User: My target is a PID domain-containing protein from Rhabditida: MQSSLLACNVAYIGSVDCESLTGSECVRRAVARTVEDTQRGLSRPVSVHFKVSSQGVTLTDNTRKVFFRRHFPVNTVIFAGMDPADRKFDNYCVIGFHDSCVRNARLFAIVARKPSSMENACHVFAEFEPEQPASAVVNFINKVLFANRRS
The starting design is a 75-residue minibinder: GPSIPELVVKEILGDKVKVESVKLREELVEGDEEPMLVLEVLYKDGNDVEPIELIQSKEVYEELMKKAIEKYMNQ

Co-folded model of the target and the binder:
């Protein structure tokens, strides 16, 4: 009841359009595609501040002179889950990496409805801080954002 | 013609981005002693309008502004 806020650093791996998909299959496809893009040098992941509250999810990139901030309102976040294939991601390539970061990281994602569309996008992240594993972030999201939707 | 803030957004996000709106405001960001400039941007990515905030110091904004104006004037 007291703590309805989680904030930690995670690696933002990438985002993919999911059309009307959601759930574990959407996450599986998004993780595969974003990891492949990273391995092929088509994108470079960046550390972000990941904040979850009853109002939704806020991402802030503070690794460069210009940084971004994005907010996903609670009513647009429709799924959160771990990578069903349980892939491990080496955070060494992530902008913002340092020696205390997780290297054999688990991946998770959120699925959010786009602002003016009936379509979904899946946003893929990797755990980055040893104290905040991906499962803890996903569990917190489910507890705070989805508790009244499970019935 | 495009506004100065719009030119700055394109300098940050790339020339191909289609900017729907941009608003500029000041915000004292946690941990900073000086206000930062926040560009509140709505842009199109395909058919969807995407919201994003771009945050930088006044010094960085001025640097980007000069670069963007110079590029625009040299077309």
């Amino acid at each position: 009841m007291q703590s309805s806020l989680l904030a930690c650093n995670v690696a933002y791996i990438g985002s993919v359009d999911c059309e009307s998909l959601t759930g574990s299959e959407c996450v599986r496809r998004a993780v595969a595609r974003t990891v492949e893009d990273t391995q092929r040098g088509l994108s470079r992941p960046v550390s972000v501040h990941f904040k979850v509250s009853s109002q939704g999810v806020t991402l802030t990139d503070n690794t460069r002179k210009v940084f971004f901030r994005r907010h996903f309102p609670v009513n647009t976040v429709i799924f959160a889950g771990m990578d069903p294939a349980d892939r491990k991601f080496d955070n060494y390539c992530v902008i913002g990496f340092h020696d205390s970061c997780v290297r054999n990281a688990r991946l998770f994602a959120i699925v959010a409805r786009k602002p003016s569309s009936m379509e979904n996008a899946c946003h893929v992240f990797a755990e980055f801080e040893p104290e905040q594993p991906a499962s803890a972030v996903v569990n917190f999201i489910n507890k705070v954002l989805f508790a009244n939707r499970r019935s | 013609g495009p506004s100065i803030p719009e030119l700055v957004v394109k300098e940050i996000l790339g020339d191909k981005v289609k900017v729907e709106s941009v608003k500029l405001r000041e915000e004292l960001v946690e941990g900073d002693e000086e206000p930062m400039l926040v560009l509140e941007v709505l842009y199109k990515d395909g058919n969807d309008v995407e919201p994003i905030e771009l945050i930088q110091s006044k010094e960085v904004y001025e640097e980007l502004m000069k670069k963007a104006i110079e590029k625009y004037m040299n077309q």
How does it sit on the target?

Model: The structures and changes in binding described here are all computed, not measured. The binder's third strand pairs with a target strand, making backbone hydrogen bonds from Glu53 to target Arg69 and from Ile55 to target Phe67. Binder Met36 and Ile55 rest against target Phe67, Ile52 against target Phe68 and Arg70, and Ile12 and Gln56 against target Val66. Salt bridges link binder Glu27 and Glu53 to target Arg69, Glu50 to target Arg70, and Asp48 to target Lys114.

User: The first trial is D45K. Binder Asp45, on the second strand, has no lasting target contact. Would the variant bind better or worse than the start?

Model: Neither; it is predicted to be about the same, so the start remains the baseline. Lys45 also forms no lasting contact. Binder Ile12, Leu13 and Leu54 now meet target Phe68, without evident benefit.

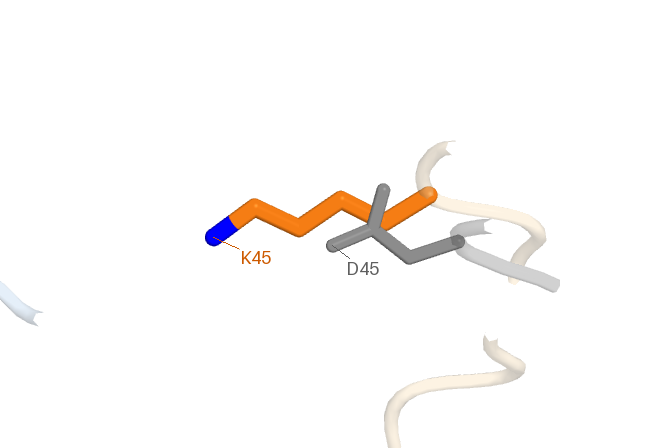
D45K, with the old side chain gray and the new one orange; target residues, blue in close-ups, are too distant to appear here. These views use one predicted model apiece and draw its polar contacts as dashes; the text follows the consensus of the predictions, so the two can differ.

User: Binder Pro51 leans on target Pro115, and Glu53 pairs with target Arg69. How is binding affected by P51E with E53D?

Model: Positively, in the prediction, and this becomes the baseline. Glu51 and Asp53 keep the same contacts, which leaves the gain unexplained. Removing proline may favor a regular strand, but neither replacement is tested alone.

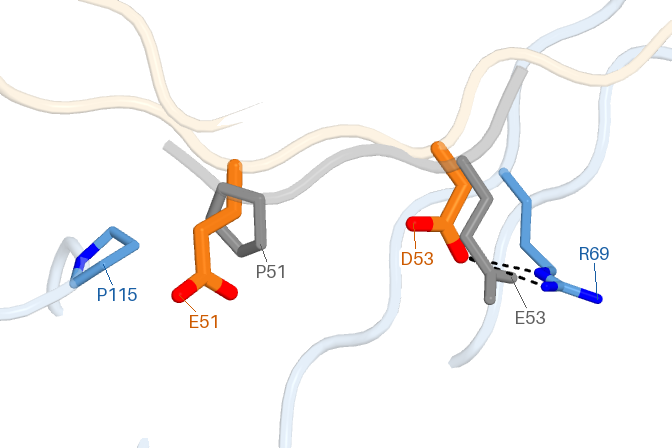
P51E and E53D, with target Arg69 and Pro115.

User: I'm thinking about E51V and D53F, at those same positions facing target Pro115 and Arg69. Worth it?

Model: Probably not; binding is predicted to fall sharply. The variant cannot be placed reliably on the target. Phenylalanine cannot form the salt bridge to Arg69, a plausible cause, though valine may contribute.

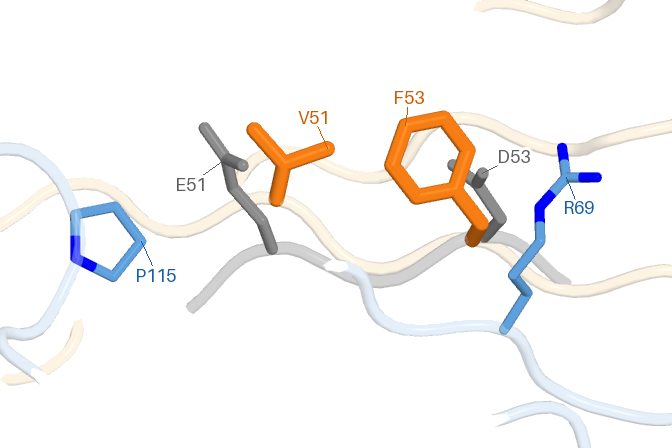
E51V and D53F overlaid on the earlier pose, with target Arg69 and Pro115.

User: Binder Ile12, in the first helix, touches target Val66, and Glu27 bridges to target Arg69. Sort I12L with E27Q: stronger binder, weaker binder, or no change.

Model: A much weaker predicted binder, with no dependable placement. Glutamine keeps roughly the size of glutamate but lacks its charge, so lost attraction to Arg69 may matter, as may leucine's different branching.

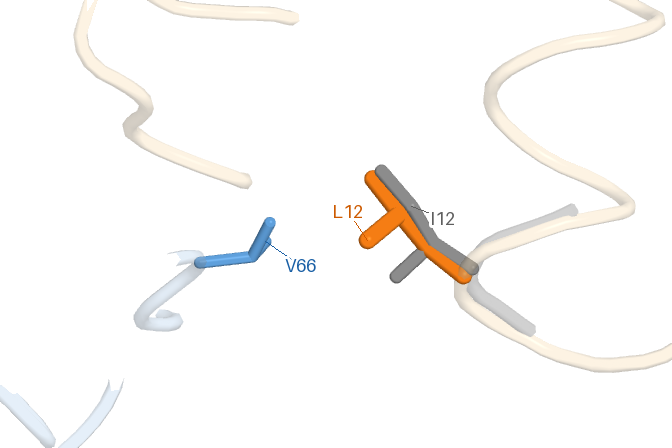
I12L overlaid on the earlier pose, with target Val66.

User: Binder Asp48 pairs with target Lys114 near the target's acidic Asp17 and Glu119, while binder Val60 touches target Lys65. Would D48F with V60K bind better or worse than the baseline?

Model: Far worse, by prediction, and its position is uncertain. One replacement removes a salt bridge and the other could put a positive charge beside Lys65. Either might hurt on this basic surface.

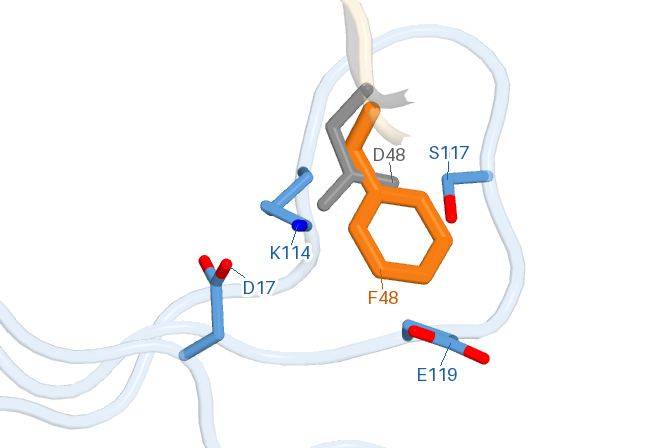
D48F, with target Asp17, Lys114, Ser117 and Glu119.

User: Ser21, on the binder's first strand, makes no persistent target contact. How does S21E affect binding?

Model: Negatively, with a large predicted loss. Glu21 doesn't engage the target either, although binder Tyr43 gains a hydrogen bond to target Arg70. The contacts don't explain the drop.

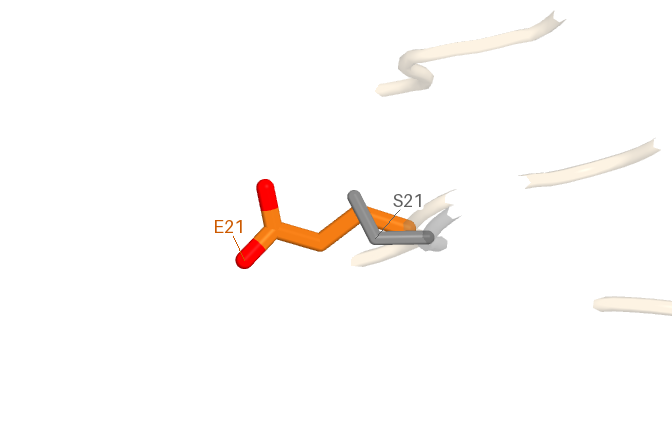
S21E, with no target residue near enough to draw.

User: Binder Glu27 bridges to target Arg69, and Leu64, in the second helix, grazes target Val66. Is E27G with L64A worth trying?

Model: Probably not; a steep fall in binding is expected, and no reliable pose emerges. Glycine removes an acidic partner for Arg69 and may loosen the first strand. The alanine's share cannot be separated.

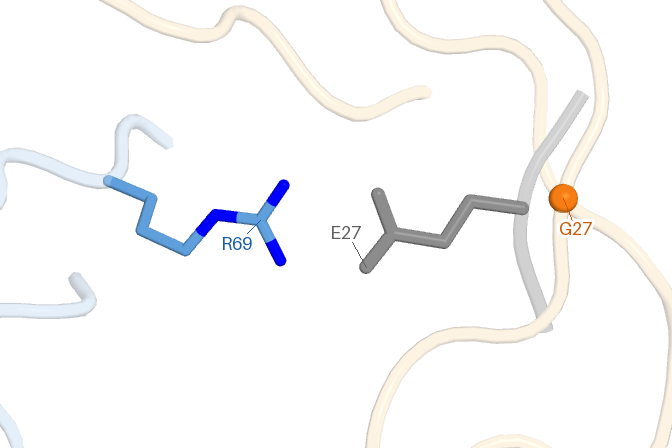
E27G overlaid on the earlier pose, with target Arg69.

User: Binder Asp48 pairs with target Lys114, and Ile52 lies against target Phe68 and Arg70. Is D48A with I52T stronger, weaker or unchanged?

Model: Much weaker, as modelled, with no trustworthy arrangement. Alanine gives up the charge, while threonine puts a smaller, polar group where isoleucine meets an aromatic ring. Both could contribute.

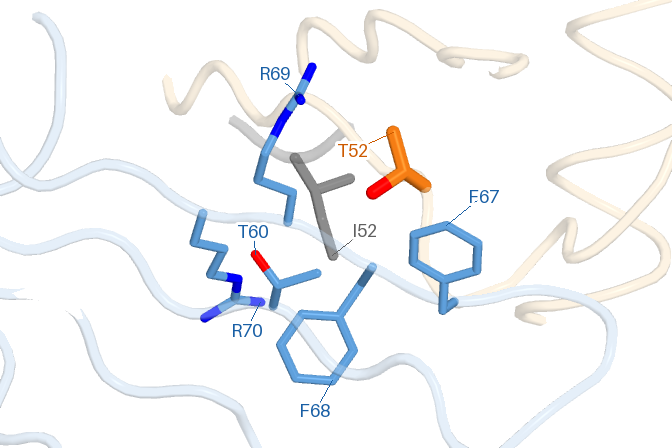
I52T overlaid on the earlier pose, with target residues including Phe68 and Arg70.

User: Val41, on the binder's second strand, has no regular contact with the target. Would V41A bind better or worse?

Model: Far worse than the baseline, in the prediction. Ala41 has no regular contact either, so the interface offers no explanation. Valine favors strands and may help support the binder's own fold.

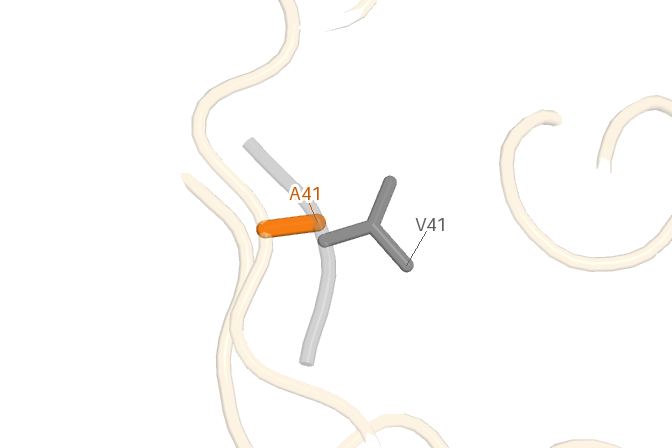
V41A, with no target residue within drawing range.

User: Binder Asp48 bridges to target Lys114, and Ile55 touches target Phe67 and Arg69. What do D48N and I55V together do to binding?

Model: They lower predicted binding greatly. Asn48 only brushes Lys114, without a salt bridge. Val55 keeps its backbone bond and packing with Phe67 but no longer reaches Arg69. Lost charge, shorter reach or both may explain why such conservative replacements cost so much.

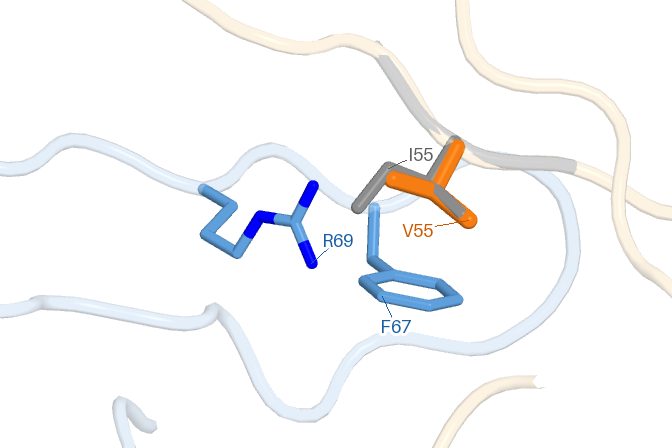
I55V, with target Phe67 and Arg69.

User: I'm considering E27D with D53L. Both binder residues currently form salt bridges with target Arg69. Worth it?

Model: Probably not; predicted binding drops heavily, and the pose is unresolved. Leucine removes one charge, and the shorter Asp27 may struggle to reach the arginine.

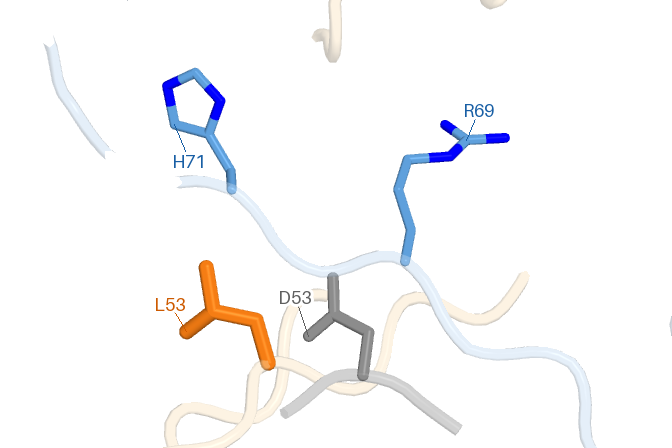
D53L, with target Arg69 and His71.

User: Neither Asp32, in a binder loop, nor Tyr72, in its second helix, consistently touches the target. Where does D32Y with Y72E belong: stronger, weaker or no change?

Model: Stronger, by prediction, and both replacements join the baseline. Tyr32 settles against target Phe67, and binder Leu13 gains contact with target Phe68, while Glu72 makes no lasting contact. Added aromatic packing is a plausible reason, though Y72E could also contribute.

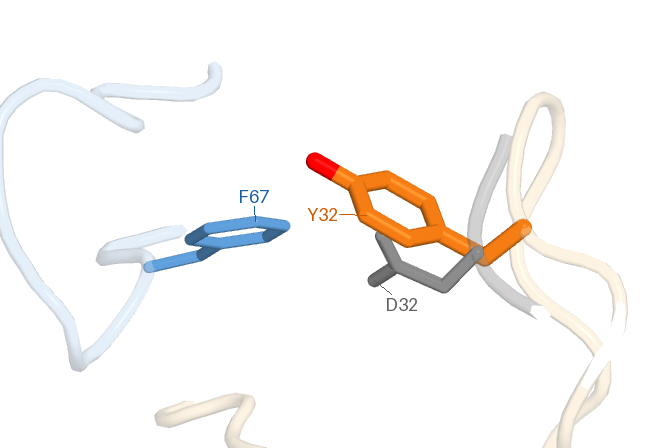
D32Y, with target Phe67.

User: Binder Ile52 rests on target Phe68 and Arg70. Would I52P alone bind better or worse than this new baseline?

Model: Far worse, as computed, with no convincing placement. Proline lacks a backbone amide hydrogen and fits poorly within strands, so it probably distorts the pairing strand as well as sacrificing isoleucine's packing.

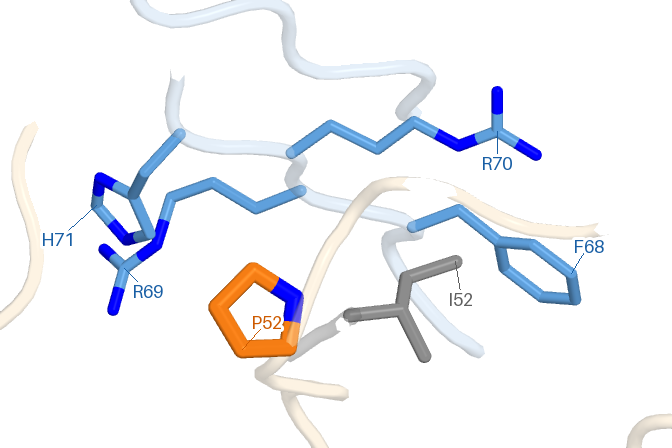
I52P overlaid on the earlier pose, with target Phe68, Arg69, Arg70 and His71.

User: Binder Leu13 touches target Phe68, and Leu54 touches target Val66 and Phe68. How is binding affected by L13I with L54E?

Model: Very negatively, the prediction says, and the pose is uncertain. Pressing a charged glutamate into that hydrophobic patch is likely costly, although isoleucine could also disturb the first helix.

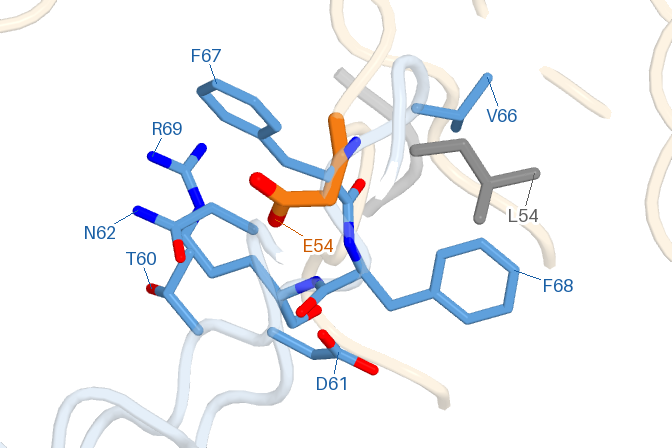
L54E overlaid on the earlier pose, with target residues including Val66, Phe67 and Phe68.

User: What about L64N, where the binder's leucine just skims target Val66? Worth it?

Model: Probably, yes. A gain in binding is predicted, and Asn64 is carried forward. It too only skims Val66, so its contacts don't account for the improvement.

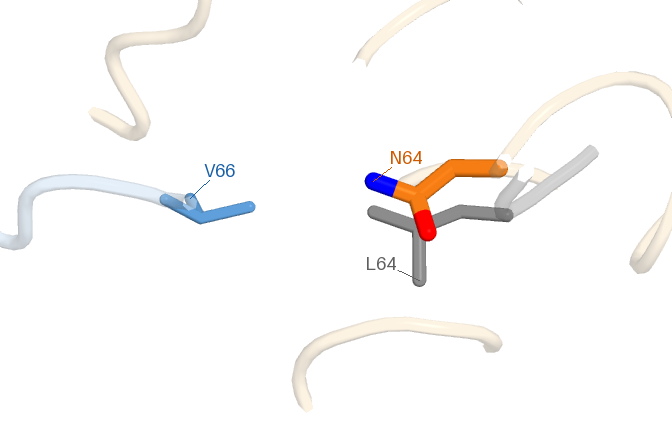
L64N, with target Val66.

User: Binder Asp48 bridges to target Lys114 near target Asp17. Binder Asp53 pairs with target Arg69 and now also hydrogen-bonds to target His71. Sort D48Y with D53E: stronger, weaker or no change.

Model: Weaker, as predicted, so the baseline stands. Tyr48 lies against Lys114 without the salt bridge, while Glu53 keeps aspartate's contacts. The lost charge may be responsible, but the longer acid may also fit less well.

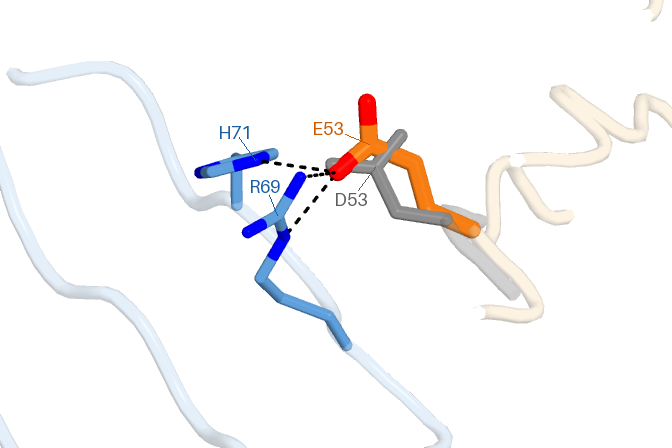
D53E, with target Arg69 and His71.

User: Which design comes out best overall?

Model: The one carrying P51E, E53D, D32Y, Y72E and L64N: GPSIPELVVKEILGDKVKVESVKLREELVEGYEEPMLVLEVLYKDGNDVEEIDLIQSKEVYEENMKKAIEKEMNQ
It is predicted to bind far better than the start, with a confidently modelled interface.

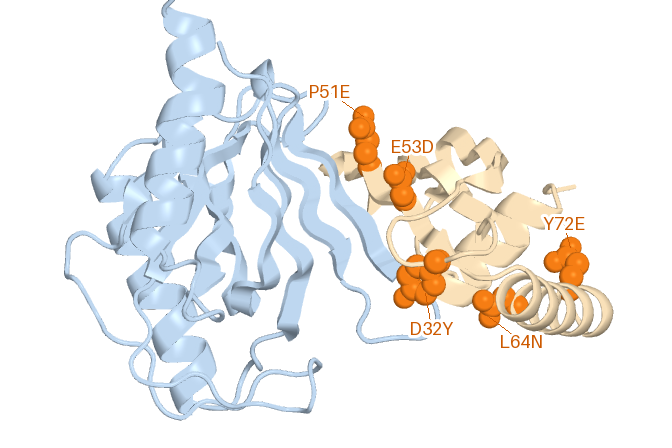
The final complex, with the target pale blue, the binder pale orange and side chains that differ from the start as orange spheres.

User: So what does this target want from a binder?

Model: The predictions favor a strand whose positions 53 and 55 bond to the backbone of target Arg69 and Phe67. Around it, they favor hydrophobic cover for target Val66, Phe67 and Phe68, supplied by binder Ile52, Leu54 and Ile55, along with Ile12, Leu13, Met36 and the aromatic Tyr32.

They also favor acids facing the target's basic residues: binder Glu27 and Asp53 for Arg69, and Asp48 for Lys114. Binder Glu50 and Glu63 pair with target Arg70 and Lys65 in the final design, though neither is varied.

Removing the charge at binder position 27, 48 or 53, making 52 or 54 polar, and shortening 55 all look unfavorable, though that evidence comes from paired replacements. Single replacements argue against proline at 52, glutamate at 21 and alanine at 41. The last two suggest that positions without direct target contact can still matter greatly to predicted binding.